# Substitutions in a nanobody against a DUF4325 protein

The target is a DUF4325 domain-containing protein from Caldicellulosiruptor, and the sequence used may be a single domain of it. The site is mostly helical, with a stretch of strand alongside, and mixes hydrophobic side chains with several lysines.

Target sequence: MIKLSEFGSIVCSRKNGEIVREKILEEIKNGNIVEINFEGVEMINHSFADEAFGKLLYDLPVDVFKNRIKFIKANDDVKGIIKMAIAERYRLIEEEKKIAV

Starting nanobody: QVQLQESGGGLVQAGGSLRLSCAASGRAFDMLNMGWFRQAPGKEREFVATVKSDGSETVYADFVKGRFTLSRDNAKNMVYLQMNSLKPEDTAVYYCGAAWDVTFDTRESEYDYWGQGTQVTVSS

Modelled complex:
């Protein structure tokens, strides 16, 4: 379990996002299901969410992402920012595929 | 962007059946939880059924009581709602909704993309 409240009630910055992403990838490499616990987190920003979660779409197959990563106890505003980061990176990956042809 | 198009609505007698279809565009379908909601005139849009992006979990509203079956075909980017034993109170506009599989929930606010709706009318 990764407890995001250890970063505070407001979680911002790309540096914190990199730390979280690296922790997630280490757990996946060890064969674990990763629970990301947002209890006590009131707010995150887009930069953190993109670095921690959006960029996972480059590192993991979609089926690994969906089945091995669980977001728990996030409030509605935090969930919206995570979804936005995922949607933005998914769109960018689709565009990068068109260019690579 | 994800675009959703419903089809299969129409007029049916009570006790009859309809199969609603939702076609999704885009490559993100396998990251999307897919659901059906309905809205009768003068009422709020209400949850009917939803299925997780990988098909591993399906939730039905209590009023369904086994009458409706939700399925998805990720190869064709299709979601289906088989509606049996239809009642006049099932009359509504039925909407297909899609949500990024960050969480799996039945609340309307969790759904990020919507179709235009298809009318289902059940006569007594």

Residues are numbered sequentially along each chain, without an antibody numbering scheme. All structures and binding changes here come from computation, and none is measured in the lab. Each design makes one substitution in the parent, the best nanobody up to that point, and is compared with it.

## 1. Ala28Met

Ala28, in the binder's CDR1 loop, rests against target Tyr90. Assume Ala28Met is introduced. Is binding predicted to drop?

Yes, it is, and the starting nanobody remains the parent. The variant cannot be placed reliably on the target. Methionine is much longer than alanine and may not fit so close to the tyrosine ring.

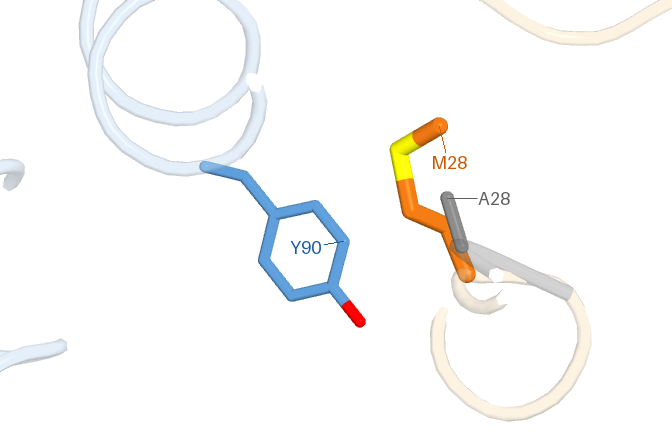
Ala28Met beside target Tyr90, with the old side chain in gray, the new one in orange and the target in blue. The close-ups each come from a single predicted structure, whose polar contacts are dashed; the text counts only contacts that most of the models share.

## 2. Arg107His

In CDR3, Arg107 forms a salt bridge with target Asp76 but also lies near the like charge of target Lys79. How would Arg107His change the binder's predicted engagement with the target?

It leaves engagement about the same, and the parent is kept. The histidine makes no lasting contact and the pose shifts. Among other changes, binder Asp101 gains a salt bridge to target Lys66, while binder Arg27 loses a hydrogen bond to target Tyr90. The arginine's attraction and repulsion may roughly cancel.

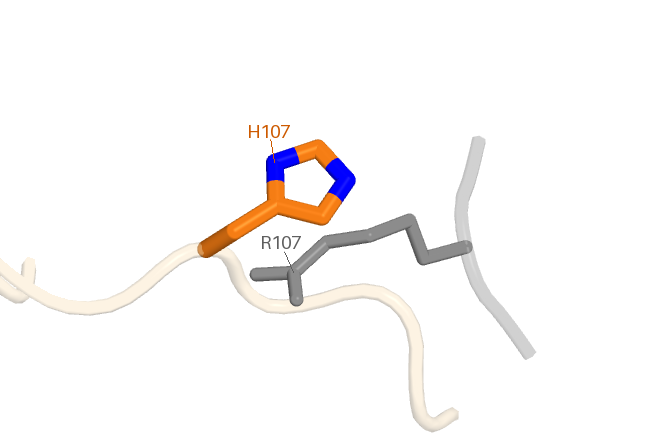
Arg107His, with the old binder laid onto the new pose and no target residue near enough to draw.

## 3. Tyr113Leu

Tyr113 of CDR3 only grazes target Ala87. Is the binder with Tyr113Leu predicted to be weaker or stronger?

Weaker, so the substitution is dropped. No dependable pose emerges, and so light a contact hardly explains the loss. The aromatic ring may help support the binder's own loop.

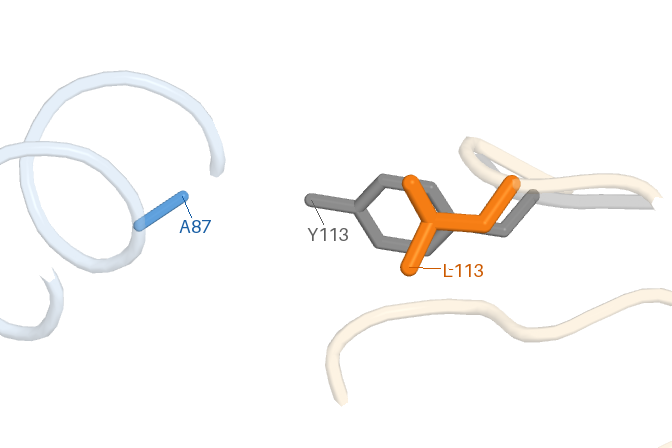
Tyr113Leu near target Ala87.

## 4. Val102Lys

Val102, in CDR3, packs against target Phe71, Ile82 and Lys83. What consequence does Val102Lys have for predicted binding?

Binding becomes much weaker, with no trustworthy model of the complex, and the parent stands. Lysine would bring a positive charge into a largely hydrophobic patch flanked by target lysines, which is probably costly.

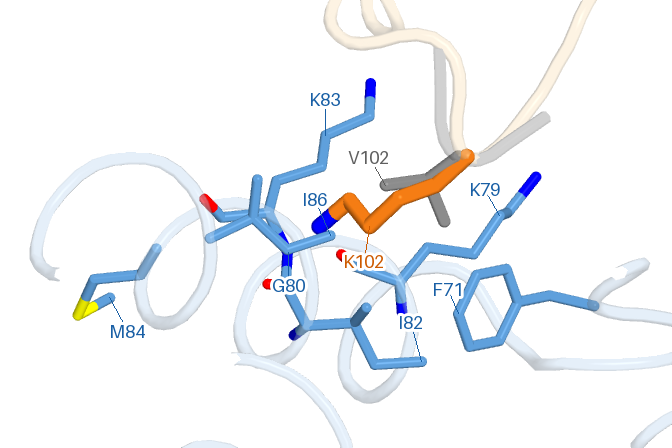
Val102Lys laid onto the parent's pose, among target residues including Phe71, Ile82, Lys83 and Ile86.

## 5. Val102Ala

Suppose Val102Ala shortens the same side chain, which touches target Phe71, Ile82 and Lys83. Is binding expected to drop?

Yes, sharply, and valine stays. Again the binder's placement is uncertain. Alanine adds no charge but has two fewer methyl groups, which suggests that this patch needs to be filled with enough nonpolar surface.

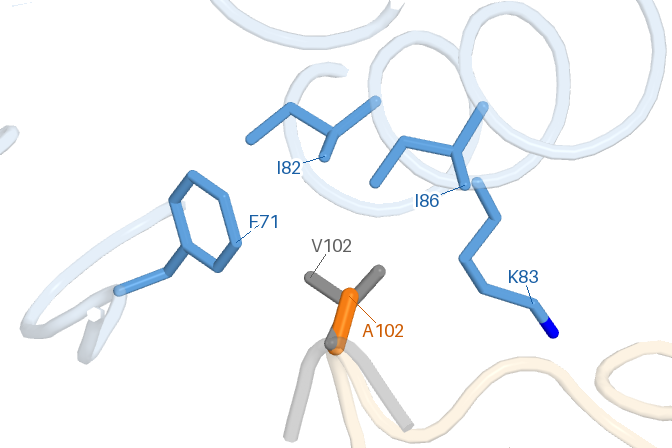
Val102Ala facing target Phe71, Ile82, Lys83 and Ile86.

## 6. Val102Ile

Val102Ile adds one carbon to the side chain lying against target Phe71, Ile82 and Lys83. How would it change modelled engagement?

It strengthens engagement, and this design becomes the parent. Ile102 keeps target Phe71 and Ile82 and trades Lys83 for Ile86. Elsewhere, binder Arg27 loses its hydrogen bond to target Tyr90, and binder Lys52 no longer sits near the like charge of target Lys70. Isoleucine retains valine's branched shape and probably fills the hydrophobic patch more completely.

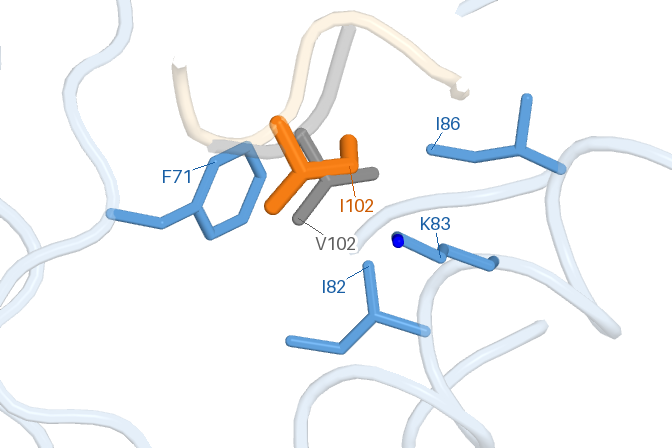
Val102Ile with target Phe71, Ile82, Lys83 and Ile86.

## 7. Asp30Glu

Asp30 of CDR1 meets target Lys66 through a backbone hydrogen bond. With Asp30Glu, is predicted binding weaker or stronger?

Much stronger, and the new parent carries Val102Ile + Asp30Glu. Glu30 keeps that bond, packs on target Val62 and Tyr90, and hydrogen bonds to Tyr90. Binder Met31 loses touch with target Val62, and binder Arg107 gives up its salt bridge to target Asp76. Since the charge is unchanged, the gain likely comes from the reach of one extra methylene.

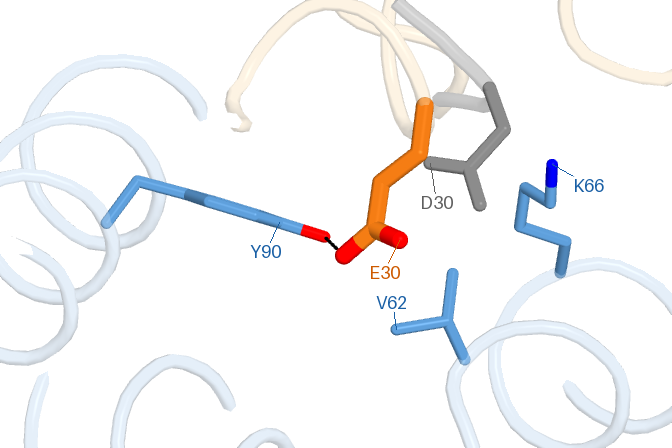
Asp30Glu among target Val62, Lys66 and Tyr90.

## 8. Asp112Gln

Asp112, in CDR3, lies against target Lys83 and forms a salt bridge with it. What does Asp112Gln do to predicted binding?

Binding becomes far weaker, and the substitution is discarded. The complex has no well-defined pose. Glutamine can hydrogen bond but is neutral, so the lost charge pair is the likely cause.

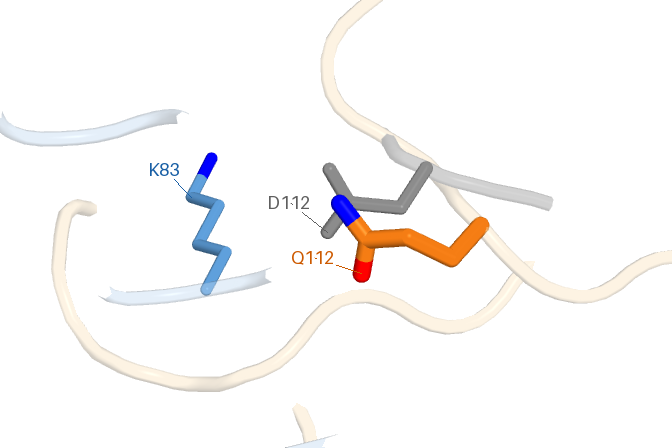
Asp112Gln next to target Lys83.

## 9. Ser53Tyr

In the parent, Ser53 of CDR2 hydrogen bonds to target Lys66. Assume Ser53Tyr is made. Is binding predicted to fall?

Yes, by a wide margin, so serine is retained. The variant finds no convincing position on the target. Tyrosine also has a hydroxyl, but carries it beyond a large ring, probably too far out to reproduce serine's bond.

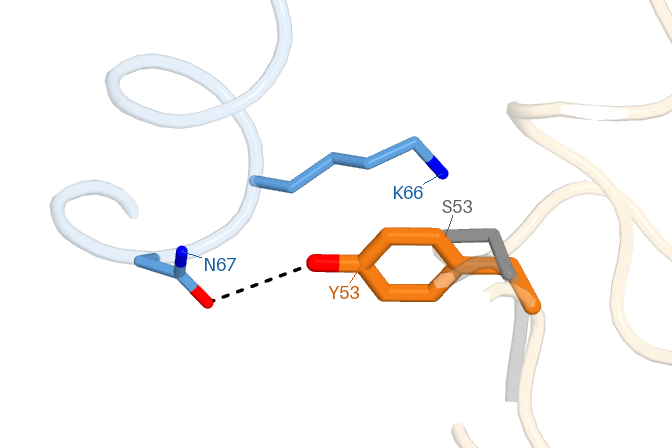
Ser53Tyr near target Lys66 and Asn67.

## 10. Ser53Asp

Ser53Asp places a negative charge where serine hydrogen bonds to target Lys66. How would computed engagement change?

It weakens greatly, and the parent is unchanged. An acid beside a lysine looks attractive, yet no reliable pose results. The position may need the size and geometry of a small neutral hydroxyl more than an opposite charge.

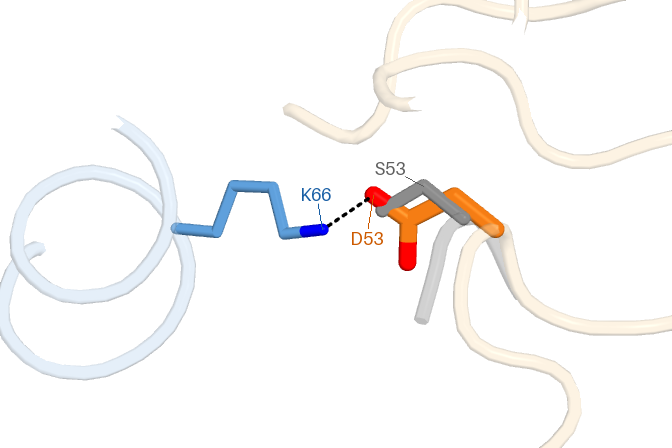
Ser53Asp beside target Lys66.

## 11. Ser53Trp

Ser53Trp puts a large aromatic group in place of the serine bonded to target Lys66. Is the predicted result weaker or stronger binding?

Far weaker, and it is not carried forward. Trp53 packs on target Lys66 without the hydrogen bond, and binder Glu30 loses its backbone bond to that lysine. Binder Asp101, Arg107 and Glu110 gain salt bridges, evidently without making up the difference. All three replacements suggest a close fit around serine.

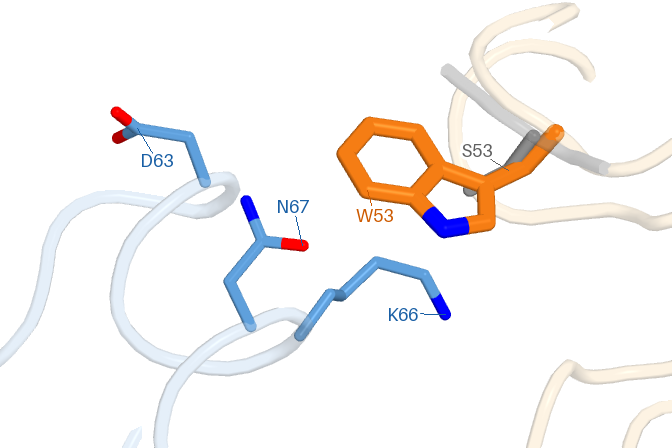
Ser53Trp with target Asp63, Lys66 and Asn67.

## 12. Asp112Tyr

Binder Asp112 both packs on target Lys83 and pairs with its charge. What consequence is Asp112Tyr predicted to have?

Binding becomes much weaker, the pose is unresolved, and aspartate stays. An aromatic ring can lie along a lysine, but like glutamine it offers no negative charge. The two results together point to the salt bridge as important.

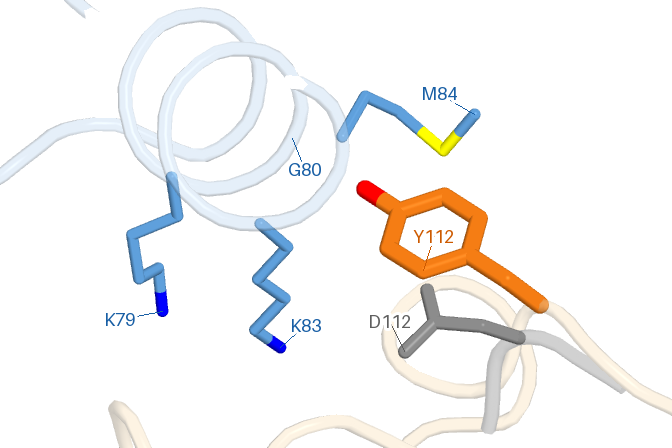
Asp112Tyr near target Lys79, Gly80, Lys83 and Met84.

## 13. Tyr113Arg

Suppose Tyr113Arg replaces the CDR3 tyrosine that brushes target Ala87. Is binding expected to drop?

Yes, steeply, and the parent is kept. No credible complex is obtained. As with leucine, target contacts do not account for the loss. The ring may have a structural role, and a positive charge may also disturb neighboring binder Asp112.

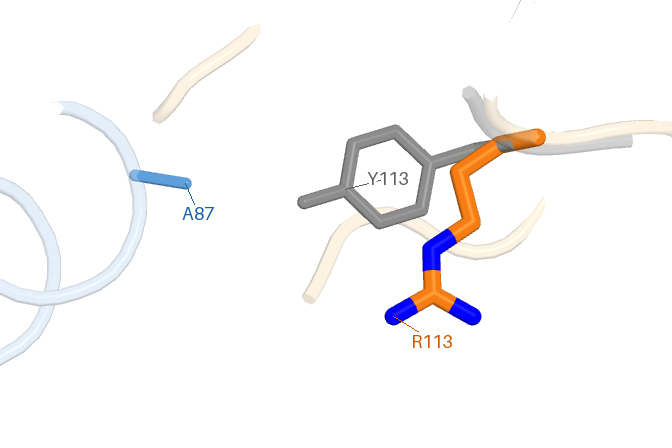
Tyr113Arg near target Ala87.

## 14. Arg27Phe

In the current parent, Arg27 of CDR1 packs on target Glu94 and makes a backbone hydrogen bond with it. How would Arg27Phe alter predicted engagement?

It weakens engagement, so arginine remains. Phe27 lies against target Tyr90 and Arg91 instead, and binder Met31 regains target Val62. The new packing apparently does not replace what a long, positive side chain offers near the acidic Glu94.

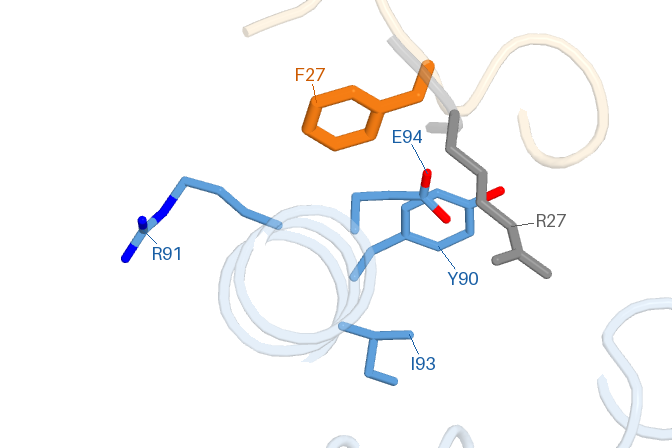
Arg27Phe among target Tyr90, Arg91, Ile93 and Glu94.

## 15. Tyr111Met

Tyr111 sits in CDR3 and has no consistent contact with the target. Is the binder with Tyr111Met modelled as weaker or stronger?

Stronger, and Tyr111Met joins the parent. Methionine makes no stable target contact either, but other residues adjust. Binder Thr103 gains a hydrogen bond to the backbone of target Lys66, and binder Met31 packs on target Val62. Binder Ile102 settles against target Ile86 and leaves Lys79, Ile82 and Lys83. The benefit is probably indirect, through the way CDR3 sits.

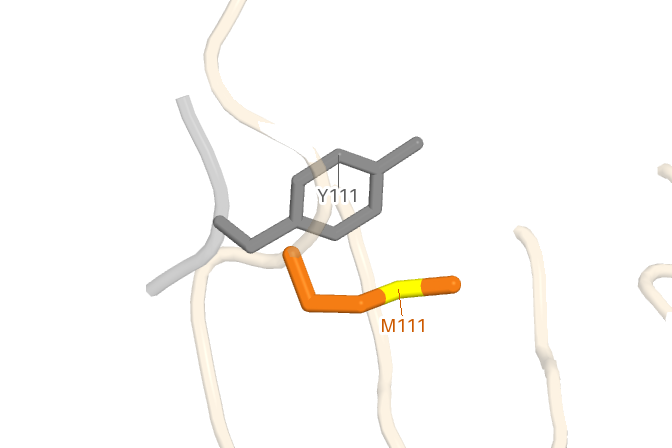
Tyr111Met, with no target residue close enough to be shown.

## 16. Trp100Tyr

Trp100 of CDR3 spans target Lys83, Ile86, Ala87 and Tyr90 along a helix. What does Trp100Tyr mean for predicted binding?

Binding becomes far weaker, and tryptophan is kept. Tyr100 reaches only target Lys83 and Ala87. CDR1 shifts as well, with binder Arg27 and Ala28 leaving target Tyr90 and binder Glu30 leaving target Val62. A single ring seems too small to cover this surface.

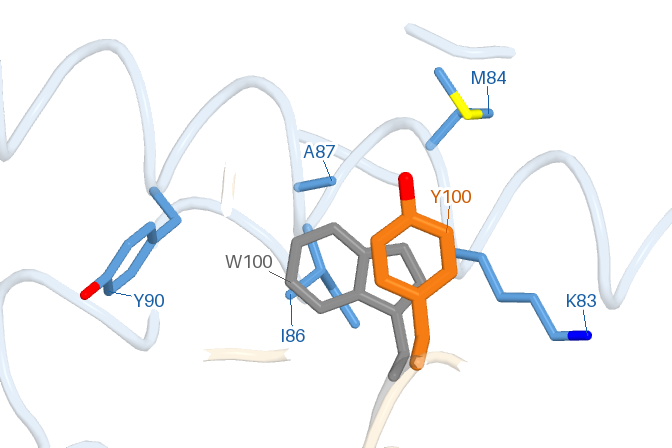
Trp100Tyr against target Lys83, Met84, Ile86, Ala87 and Tyr90.

## 17. Trp100Gln

Assume Trp100Gln puts a polar amide where the indole ring covers target Lys83, Ile86, Ala87 and Tyr90. Is binding predicted to decline?

Yes, greatly, and the parent stands. Gln100 just skims target Lys83 and Ala87. Binder Asp112 stops packing on that lysine, although binder Ile102 gains contact with it. Glutamine presumably lacks the broad nonpolar face that the helix calls for.

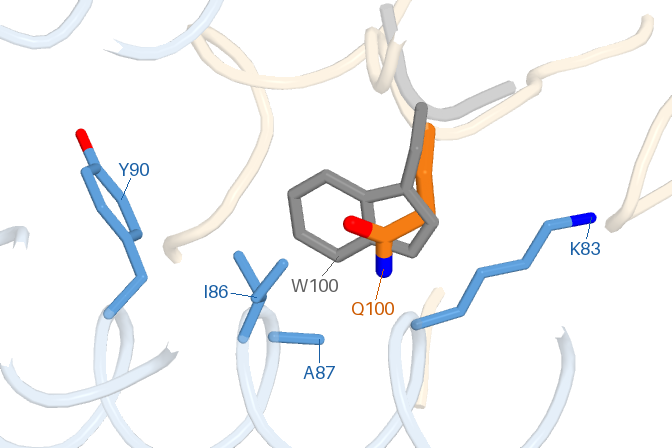
Trp100Gln facing target Lys83, Ile86, Ala87 and Tyr90.

## 18. Glu108Ser

In this parent, Glu108 of CDR3 forms salt bridges with target Lys79 and Lys83. How would Glu108Ser affect computed engagement?

It leaves engagement essentially level, and the substitution is not adopted. Ser108 has no persistent target contact, so both bridges disappear at little apparent cost. They may be exposed to water, which weakens charge pairs, and target Lys83 still has binder Asp112 as a partner.

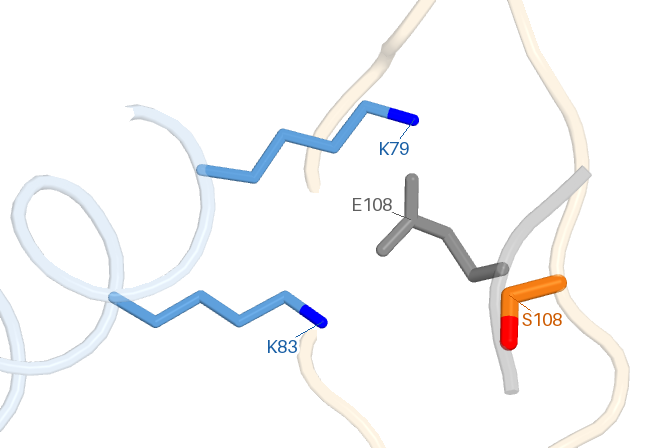
Glu108Ser near target Lys79 and Lys83.

## 19. Trp100Gly

Trp100Gly removes the side chain that rests on target Lys83, Ile86, Ala87 and Tyr90. Is predicted binding weaker or stronger?

Much weaker, and the parent is retained. The binder can no longer be positioned with any certainty. Glycine offers no side-chain packing and may loosen the loop, consistent with tryptophan acting as an anchor.

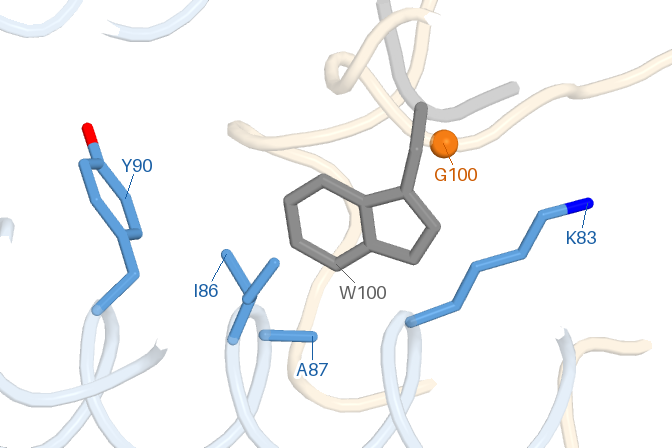
Trp100Gly with target Lys83, Ile86, Ala87 and Tyr90.

## The resulting nanobody

The best overall is design 15, carrying Asp30Glu + Val102Ile + Tyr111Met. It is predicted to bind far better than the starting nanobody, and its interface is modelled with confidence.

Final sequence: QVQLQESGGGLVQAGGSLRLSCAASGRAFEMLNMGWFRQAPGKEREFVATVKSDGSETVYADFVKGRFTLSRDNAKNMVYLQMNSLKPEDTAVYYCGAAWDITFDTRESEMDYWGQGTQVTVSS

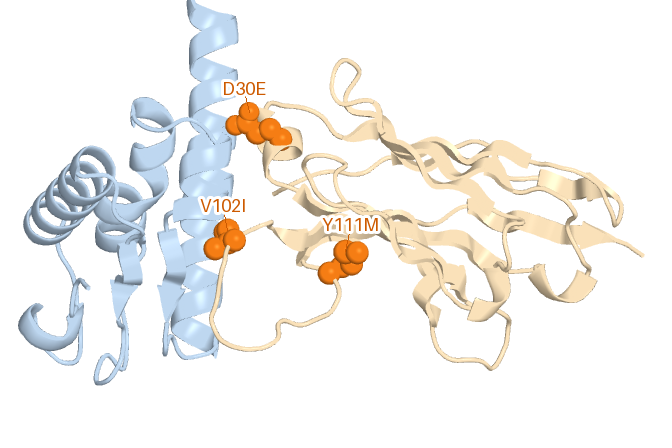
The final complex, with the target in pale blue, the binder in pale orange and the substituted side chains as orange spheres.

## What does this target want from a binder?

The predictions favor two hydrophobic anchors in CDR3: tryptophan at position 100, across the target helix from Lys83 to Tyr90, and isoleucine at 102, against target Phe71 and Ile86. In the final model, binder Thr103 and Asp105 also form backbone hydrogen bonds with the target strand at Phe71, and binder Phe104 packs on that residue, though no design substitutes these three.

Around target Tyr90, the predictions favor a small alanine at binder position 28, glutamate's reach at 30, and arginine over phenylalanine at 27. Target Lys66 is best met by serine at binder position 53, and target Lys83 by aspartate at 112. Salt bridges differ in value, since those of binder Arg107 and Glu108 appear dispensable. Residues with little or no target contact matter too, with methionine preferred at 111 and tyrosine at 113.

The changes to avoid, by these predictions, are a smaller side chain at binder position 100, a small or positive one at 102, a longer one at 28, bulk or negative charge at 53, a neutral residue at 112, and loss of the ring at 113.